The target is a ubiquitin-like domain-containing protein from Sclerotiniaceae: MRSSSRGPETPTPASRESKPEPGTGNDIGANSDKPKTIPIKVVDQQGTEITFKIKRNKPLQKIIDAYCSHKEIRDQKMVRFTFDGDRVQTNDTADSLEMDEEGRIDVFFEQQGGGLDN

The starting nanobody, numbered sequentially rather than by an antibody scheme: QVQLVETGGGLVQAGGSLRLSCAASGSSISTYAMGWFRQAPGKEREFVATILSSGDSTYYADSVKGRFTISRDNGKNMVYLQMHSLKPEDTAIYYCAADGDDHVMIDDVDFYWGQGTQVTVSS

The predicted pose of the binder on its target:
């Protein structure tokens, strides 16, 4: 859904799931007025996957930081994270990239080796 | 539903050590991802560490890696955070968190949360 500022027609946004429905969201608990969470799979060149859980409206940079910390990547300029072939930018979110019910981010190492043995 | 209670916080001098415990009840945590988060005054709650259900996969924030160790004892329904080389900037309320999807817990979202335990590191 774009917004509810449309004219006299329906205020129903196409991408929004704020209807009072029973538990179809990914979030369980008392958090009904917050953005949905989404699992995002980070896949390296060997096919190794790590799945992260994040709010759809939060910067994907949080995932990049956690991934790099886990892999002991000290200089993030040595790796490139892409969604659908395009580099993930600092302010990108699952929502801004229009990810569906789950996301996939691919990781490419710009220089092989270089202290990535963790 | 799972309920979480943190213990082990306190006042410690810089360079010191503390061990936080998180007791879970209501459900077994054996299939849950478990984590620690912390919130300093005036700041957002931030990720500290995650341990996946297997216990073999651990993830840490850069600021604590090498100093903190997350561990779990599924038989006792317990999660721990061993903290060494504590710094004044580690001062915060520490929260235990649980997620049934067994995913790495990065954001402060719809997890099961404990009430928190205060850690104060004096210089």
């Amino acid at each position: 859904m774009r917004s509810s500022s449309r004219g006299p027609e329906t205020p129903t946004p196409a991408s929004r799931e704020s209807k009072p429905e029973p538990g179809t969201g990914n979030d369980i608990g008392a958090n009904s007025d917050k953005p949905k969470t989404i699992p995002i799979k980070v896949v390296d060149q060997q096919g190794t996957e790590i799945t992260f859980k994040i709010k759809r409206n939060k910067p994907l940079q949080k995932i990049i930081d956690a991934y790099c910390s886990h892999k002991e990547i000290r200089d993030q300029k040595m790796v490139r994270f892409t969604f659908d072939g395009d580099r993930v930018q600092t302010n990108d979110t699952a929502d801004s990239l229009e990810m569906d019910e789950e996301g996939r981010i691919d990781v490419f190492f710009e220089q092989q080796g270089g202290g990535l043995d963790n | 539903q799972v309920q979480l209670v943190e213990t082990g916080g306190g006042l410690v001098q810089a360079g010191g050590s503390l061990r936080l415990s998180c007791a879970a009840s209501g459900s077994s945590i054996s299939t849950y991802a478990m984590g620690w988060f912390r919130q300093a005054p005036g700041k957002e709650r931030e990720f500290v560490a995650t341990i996946l259900s297997s216990g073999d996969s651990t993830y840490y924030a850069d600021s604590v890696k090498g100093r903190f160790t997350i561990s779990r004892d599924n038989g006792k329904n317990m999660v721990y955070l061993q903290m060494h080389s504590l710094k004044p900037e580690d001062t915060a309320i520490y929260y235990c968190a649980a997620d049934g999807d067994d995913h790495v817990m990065i954001d402060d979202v719809d997890f099961y949360w404990g009430q928190g335990t205060q850690v104060t590191v004096s210089s």

The site combined a target strand (I50 to K55), the neighboring T37 and P39, loop residue K58, and a helical face (K62 to H70). The binder's CDR3 ran along the strand, while CDR2 and nearby framework residues met the helix. All structures and binding outcomes here were computed, not measured. Each mutant was built on, and compared with, the best design so far, called the working design.

## Mutant 1: F111Y

Binder F111, in CDR3, only grazed target K53. F111Y was strongly favored by the calculation and was kept. Tyrosine settled against K53, and binder Y59, V104 and I106 gained contacts. An aromatic ring can lie along a lysine's carbon chain, and the hydroxyl may have suited these polar surroundings.

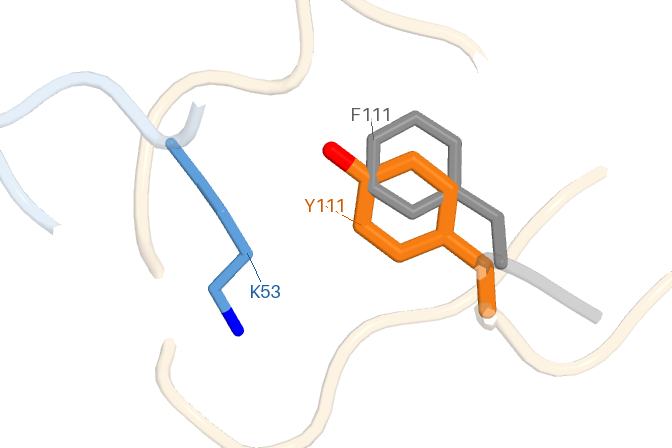
F111Y beside target K53, with the old side chain gray, the new one orange and target residues blue. Only one of the repeated predictions is pictured each time, with dashes for its possible hydrogen bonds; only those that persist from model to model count as bonds in the text.

## Mutant 2: D107G

Binder D107, in CDR3, contacted target I54, K55 and K58, hydrogen-bonded to the K55 backbone and formed a salt bridge with K62. Computed binding went down with D107G. Glycine made only a backbone hydrogen bond with target K53, and binder I106 lost hold of target K62. Aspartate probably anchored the loop among these lysines.

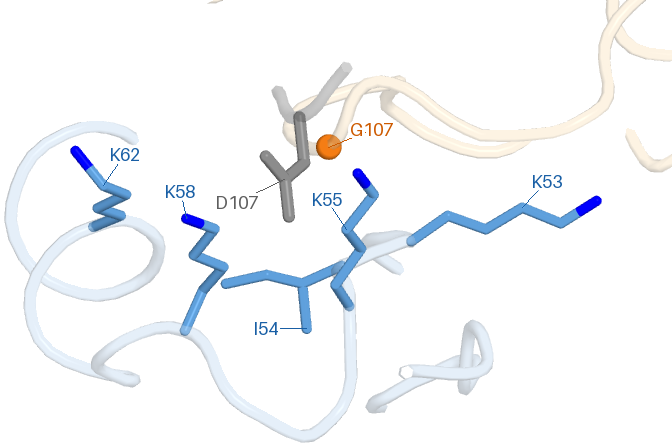
D107G with target K53, I54, K55, K58 and K62.

## Mutant 3: D101S, D108T

In CDR3, D101 formed a salt bridge with target K53, and D108 made a backbone hydrogen bond to target K55. The pair was predicted to be deleterious. Both bonds vanished, as did binder D107's salt bridge. Shedding negative charge beside lysines was a plausible cause, though neither substitution was tested alone.

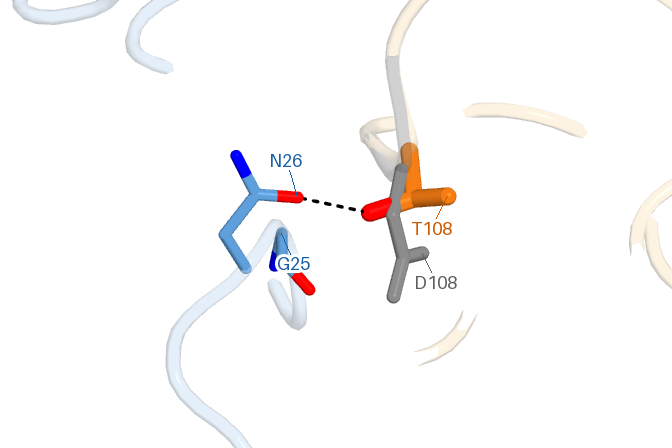
D108T with target G25 and N26, the old binder overlaid on the new pose.

## Mutant 4: D107W

Tryptophan replaced the binder aspartate lying among target I54, K55, K58 and K62. This was predicted to diminish binding severely. No reliable binding mode emerged, perhaps because a bulky neutral ring could neither fit there nor offset the positive charge.

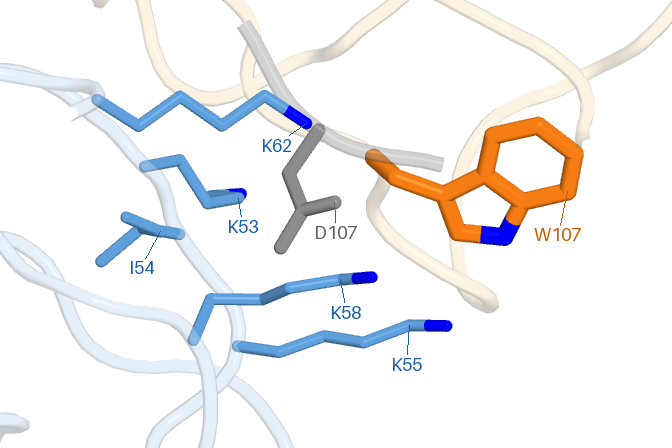
D107W overlaid on the earlier pose, with target K53, I54, K55, K58 and K62.

## Mutant 5: H103T, V109K

In CDR3, H103 rested against target P39, T51 and K53, and V109 against target T37, K53 and K55. The mutant was far inferior by the score. The threonine lost P39, and the new lysine retained only T37. Repulsion from the target's lysines may have contributed, as may the missing histidine ring.

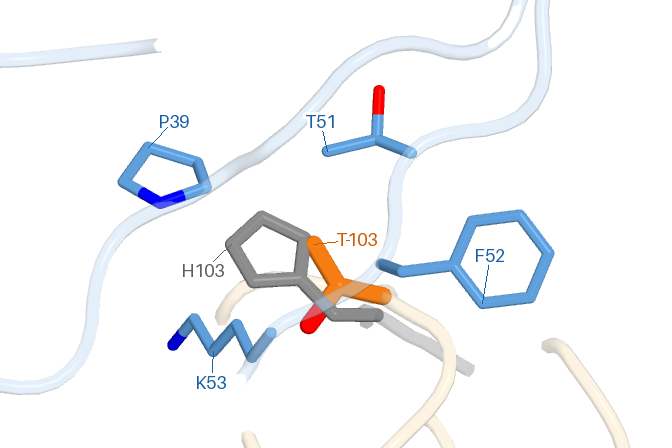
H103T with target P39, T51, F52 and K53.

## Mutant 6: V109R, Y111L

Binder V109 and Y111 both leaned on target K53, with V109 also reaching T37 and K55. Computed binding fell sharply. Arginine contacted only K55, and leucine made no lasting contact. New backbone hydrogen bonds from binder I106 and D107 evidently did not compensate for the added positive charge, the lost ring, or both.

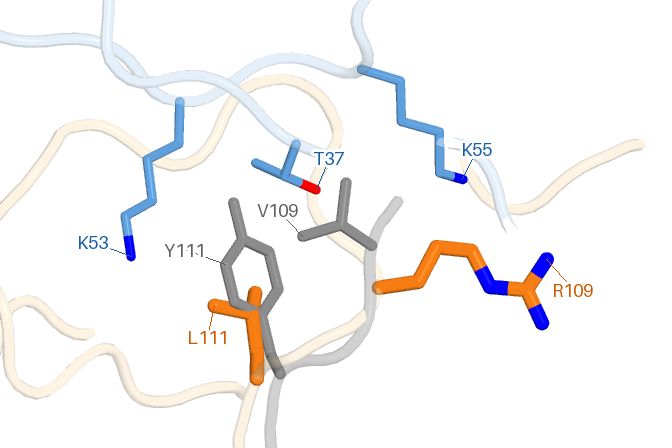
V109R and Y111L with target T37, K53 and K55.

## Mutant 7: Y59G, D99R

Y59, in CDR2, covered target I50, F52 and H70, while D99, in CDR3, formed a salt bridge with target K53. The calculation strongly disfavored the pair and gave no dependable complex. Stripping an aromatic contact or reversing a charge beside a lysine could each have been responsible.

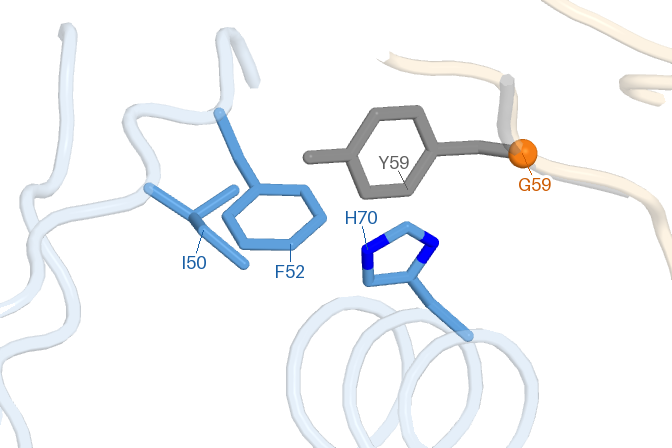
Y59G overlaid on the earlier pose, with target I50, F52 and H70.

## Mutant 8: Y32A, V109G

Y32, in CDR1, had no stable target contact, whereas binder V109 touched target T37, K53 and K55. Together the substitutions were predicted to boost binding, and both joined the working design. The binder repositioned, with A32 still making no stable contact and G109 just brushing T37. The contacts did not explain the gain, though glycine may have let CDR3 relax.

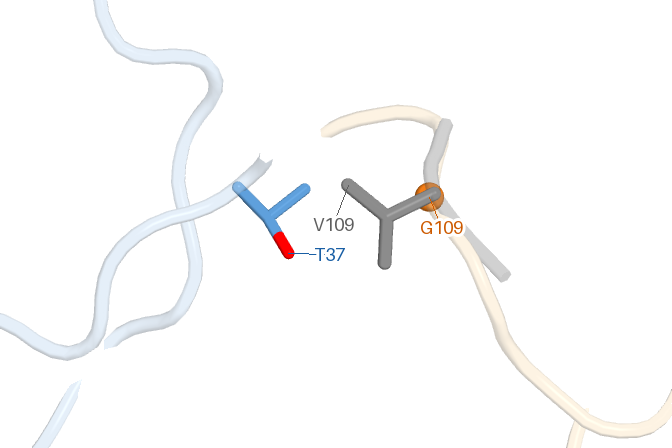
V109G with target T37, the old binder overlaid on the new pose.

## Mutant 9: D107G, G109D

Binder D107 still engaged target I54, K55 and K62, while G109 skimmed target T37. Moving the aspartate was predicted to be highly deleterious. In an altered pose, D109 hydrogen-bonded to T37, but G107 made only a backbone bond with target K53. Net charge was unchanged, suggesting that the acid's placement mattered.

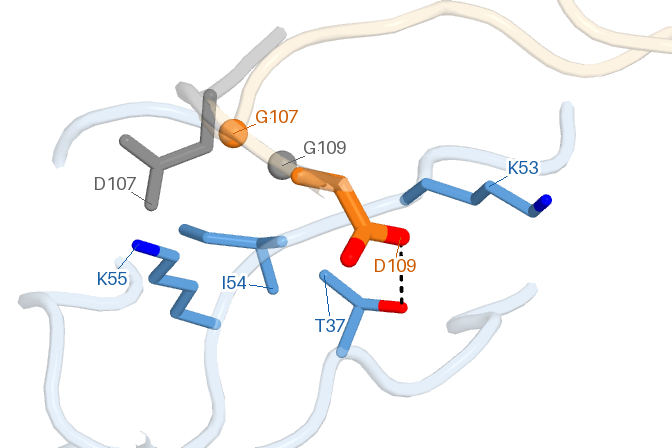
D107G and G109D with target T37, K53, I54 and K55, the old binder overlaid on the new pose.

## Mutant 10: V104P, D107I

V104, in CDR3, paired its backbone with target T51 and K53 and lay against F52, while binder D107 held target I54, K55 and K62. Computed binding dropped steeply, and no trustworthy pose was found. Proline lacks the backbone NH used in strand pairing, and isoleucine lacks aspartate's charge, so either could have disrupted the interface.

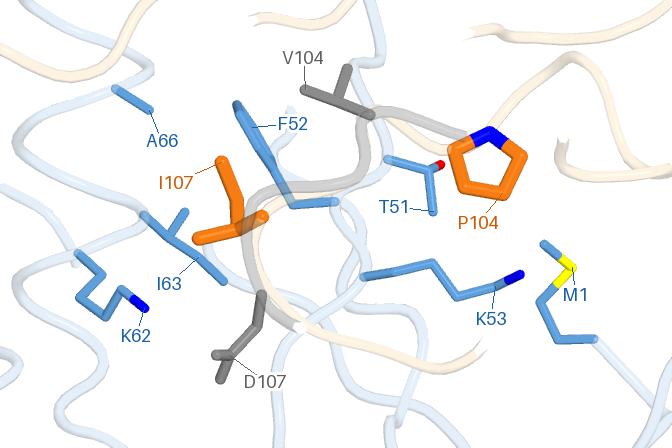
V104P and D107I overlaid on the earlier pose, with target M1, T51, F52, K53, K62, I63 and A66.

## Mutant 11: T58S, M105W

T58, in CDR2, made a backbone hydrogen bond to target H70, and M105, in CDR3, lightly touched target K53. The calculation heavily disfavored this mutant. Tryptophan lay against K53, but the binder moved, S58 disengaged, and binder H103 and D107 lost contacts. The large ring may have displaced its neighbors, although T58S could share the blame.

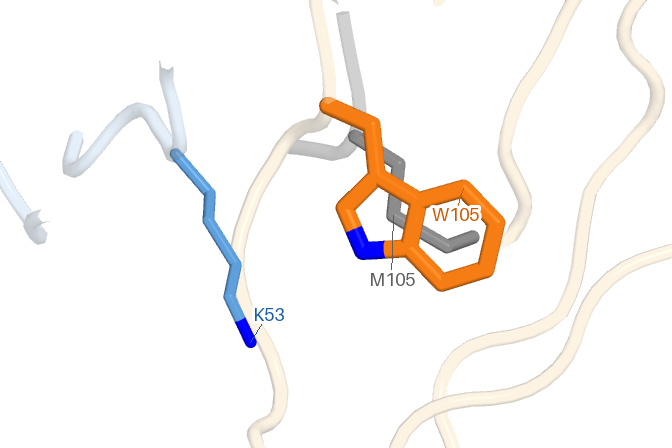
M105W with target K53.

## Mutant 12: S28T, D102N

Neither S28 in CDR1 nor D102 in CDR3 contacted the target consistently. The pair was predicted to be beneficial and was carried forward. Neither new residue made a stable contact, but the pose changed, bringing binder D110 and Y111 to target T37 and D99 closer against target K53. Binder D107 lost its salt bridge to target K62, so that bond appeared dispensable. The benefit was probably indirect, perhaps through loop shape.

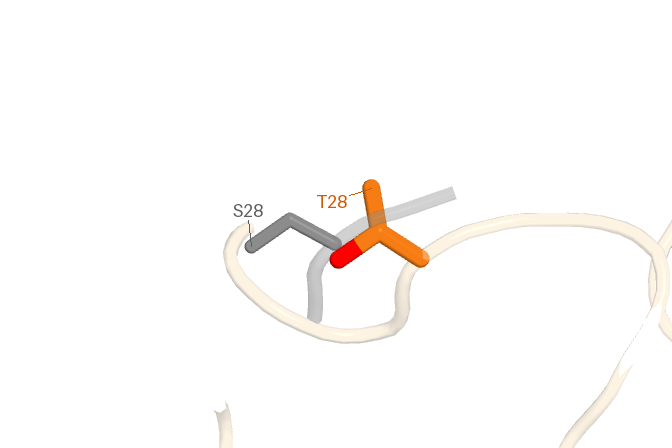
S28T, with no target residue near enough to draw.

## Mutant 13: V104L, Y112I

Binder V104 paired with the target strand and touched F52, while Y112, in CDR3, had no lasting target contact. Computed binding went down substantially. Leucine preserved valine's contacts, and I112 remained unengaged, but the binder moved. Its Y59 left target I50 and F52, and framework E44 lost a salt bridge to target K58. Either substitution may have reshaped CDR3.

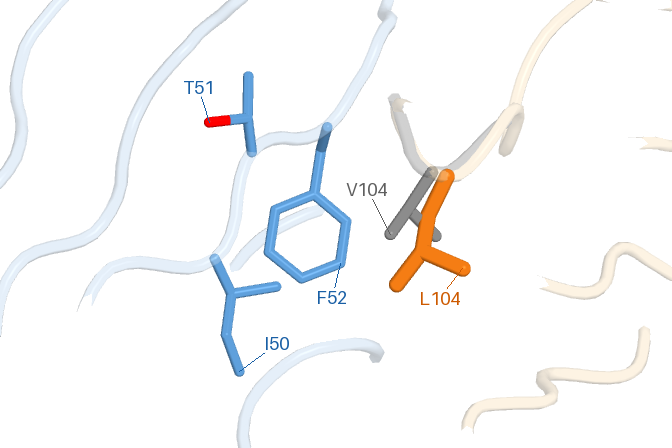
V104L with target I50, T51 and F52.

## Mutant 14: V104I, G109D

Binder V104 lay along target T51, F52 and K53, and G109 grazed target T37 and K55. This mutant was inferior by the score. Isoleucine additionally reached target I50, and aspartate hydrogen-bonded to T37. However, in the new pose binder D110 and Y111 left T37, and T58 released target H70. The local gains apparently came at the expense of the overall fit.

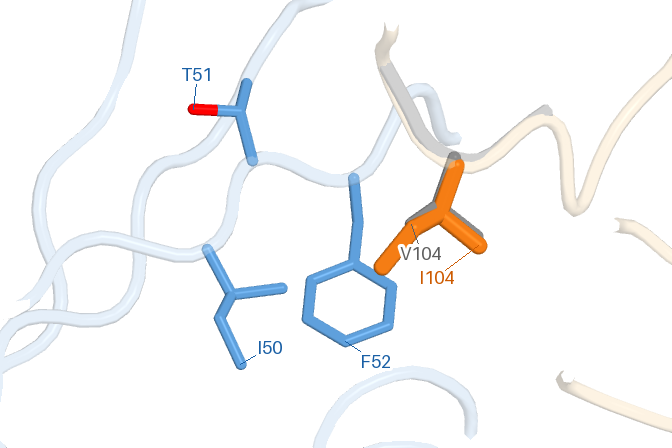
V104I with target I50, T51 and F52, the old binder overlaid on the new pose.

## Mutant 15: Y59S, Y112F

Binder Y59 spanned target I50, F52 and H70, whereas Y112 had no regular partner. The pair was predicted to diminish binding greatly. Serine scarcely reached H70, F112 stayed unengaged, and the repositioned binder lost hydrogen bonds at T58 and D107. Losing the ring at 59 was the likelier cause, consistent with mutant 7, though it was never isolated.

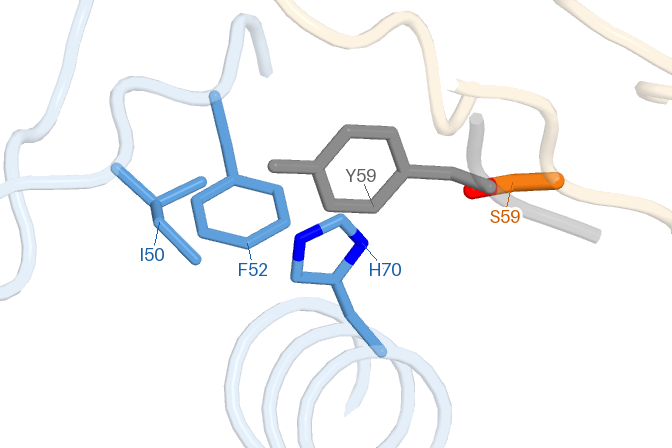
Y59S with target I50, F52 and H70.

## Mutant 16: D99Q, D110H

In CDR3, D99 formed a salt bridge with target K53, and D110 made a backbone hydrogen bond to target T37. The calculation disfavored replacing them. Glutamine still touched K53 without the salt bridge, histidine only brushed T37, and binder Y111 lost both partners as the pose changed. Reduced charge complementarity probably contributed.

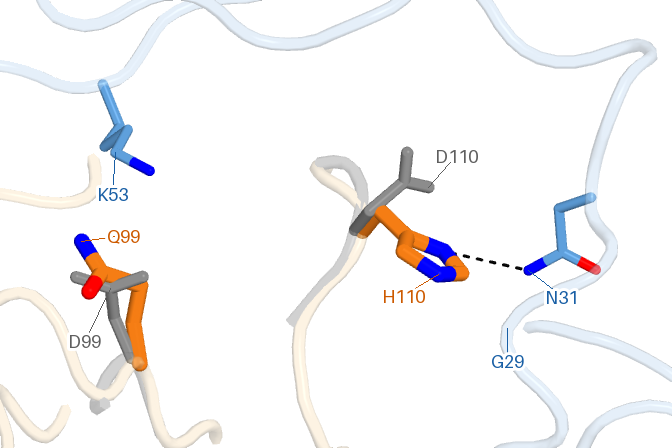
D99Q and D110H with target G29, N31 and K53, the old binder overlaid on the new pose.

## What this target wants from a binder

The best design was mutant 12, carrying S28T, Y32A, D102N, V109G and F111Y. Its interface was modelled confidently, and its predicted binding was far better than the starting design's.

Final sequence: QVQLVETGGGLVQAGGSLRLSCAASGSTISTAAMGWFRQAPGKEREFVATILSSGDSTYYADSVKGRFTISRDNGKNMVYLQMHSLKPEDTAIYYCAADGDNHVMIDDGDYYWGQGTQVTVSS

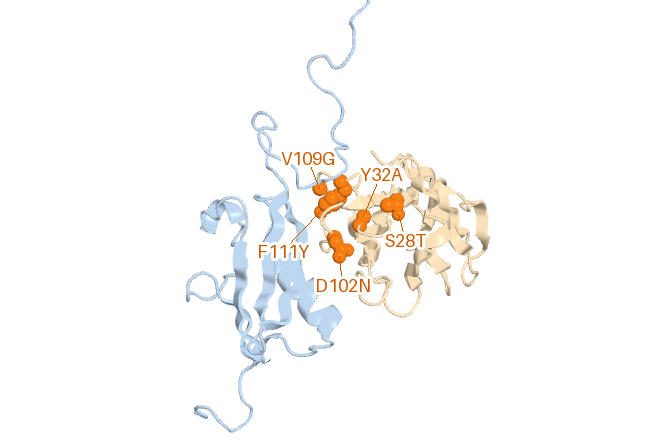
The final complex, with the target pale blue, the binder pale orange and side chains differing from the start as orange spheres.

The predictions favored a CDR3 that paired with the target strand through V104, with H103 beside it and hydrophobic I106 between strand and helix. They favored acids at binder 99 and 101 facing target K53, aspartate at 107 by target I54 and K55, and tyrosine at 111 against target T37 and K53. Binder Y59 supplied an aromatic cover for target I50, F52 and H70, supported by hydrogen bonds from binder T58, D62 and K65 to the helix. Glycine suited binder 109.

Mutants with positive charge at binder 99 or 109, a small residue at 59, a replacement for V104, or tryptophan at 105 or 107 were all disfavored. Only positions 107 and 111 were tested alone, so the other preferences remained tentative. Overall, the predictions favored well-placed acids, aromatic contacts and intact strand pairing over simply adding contacts.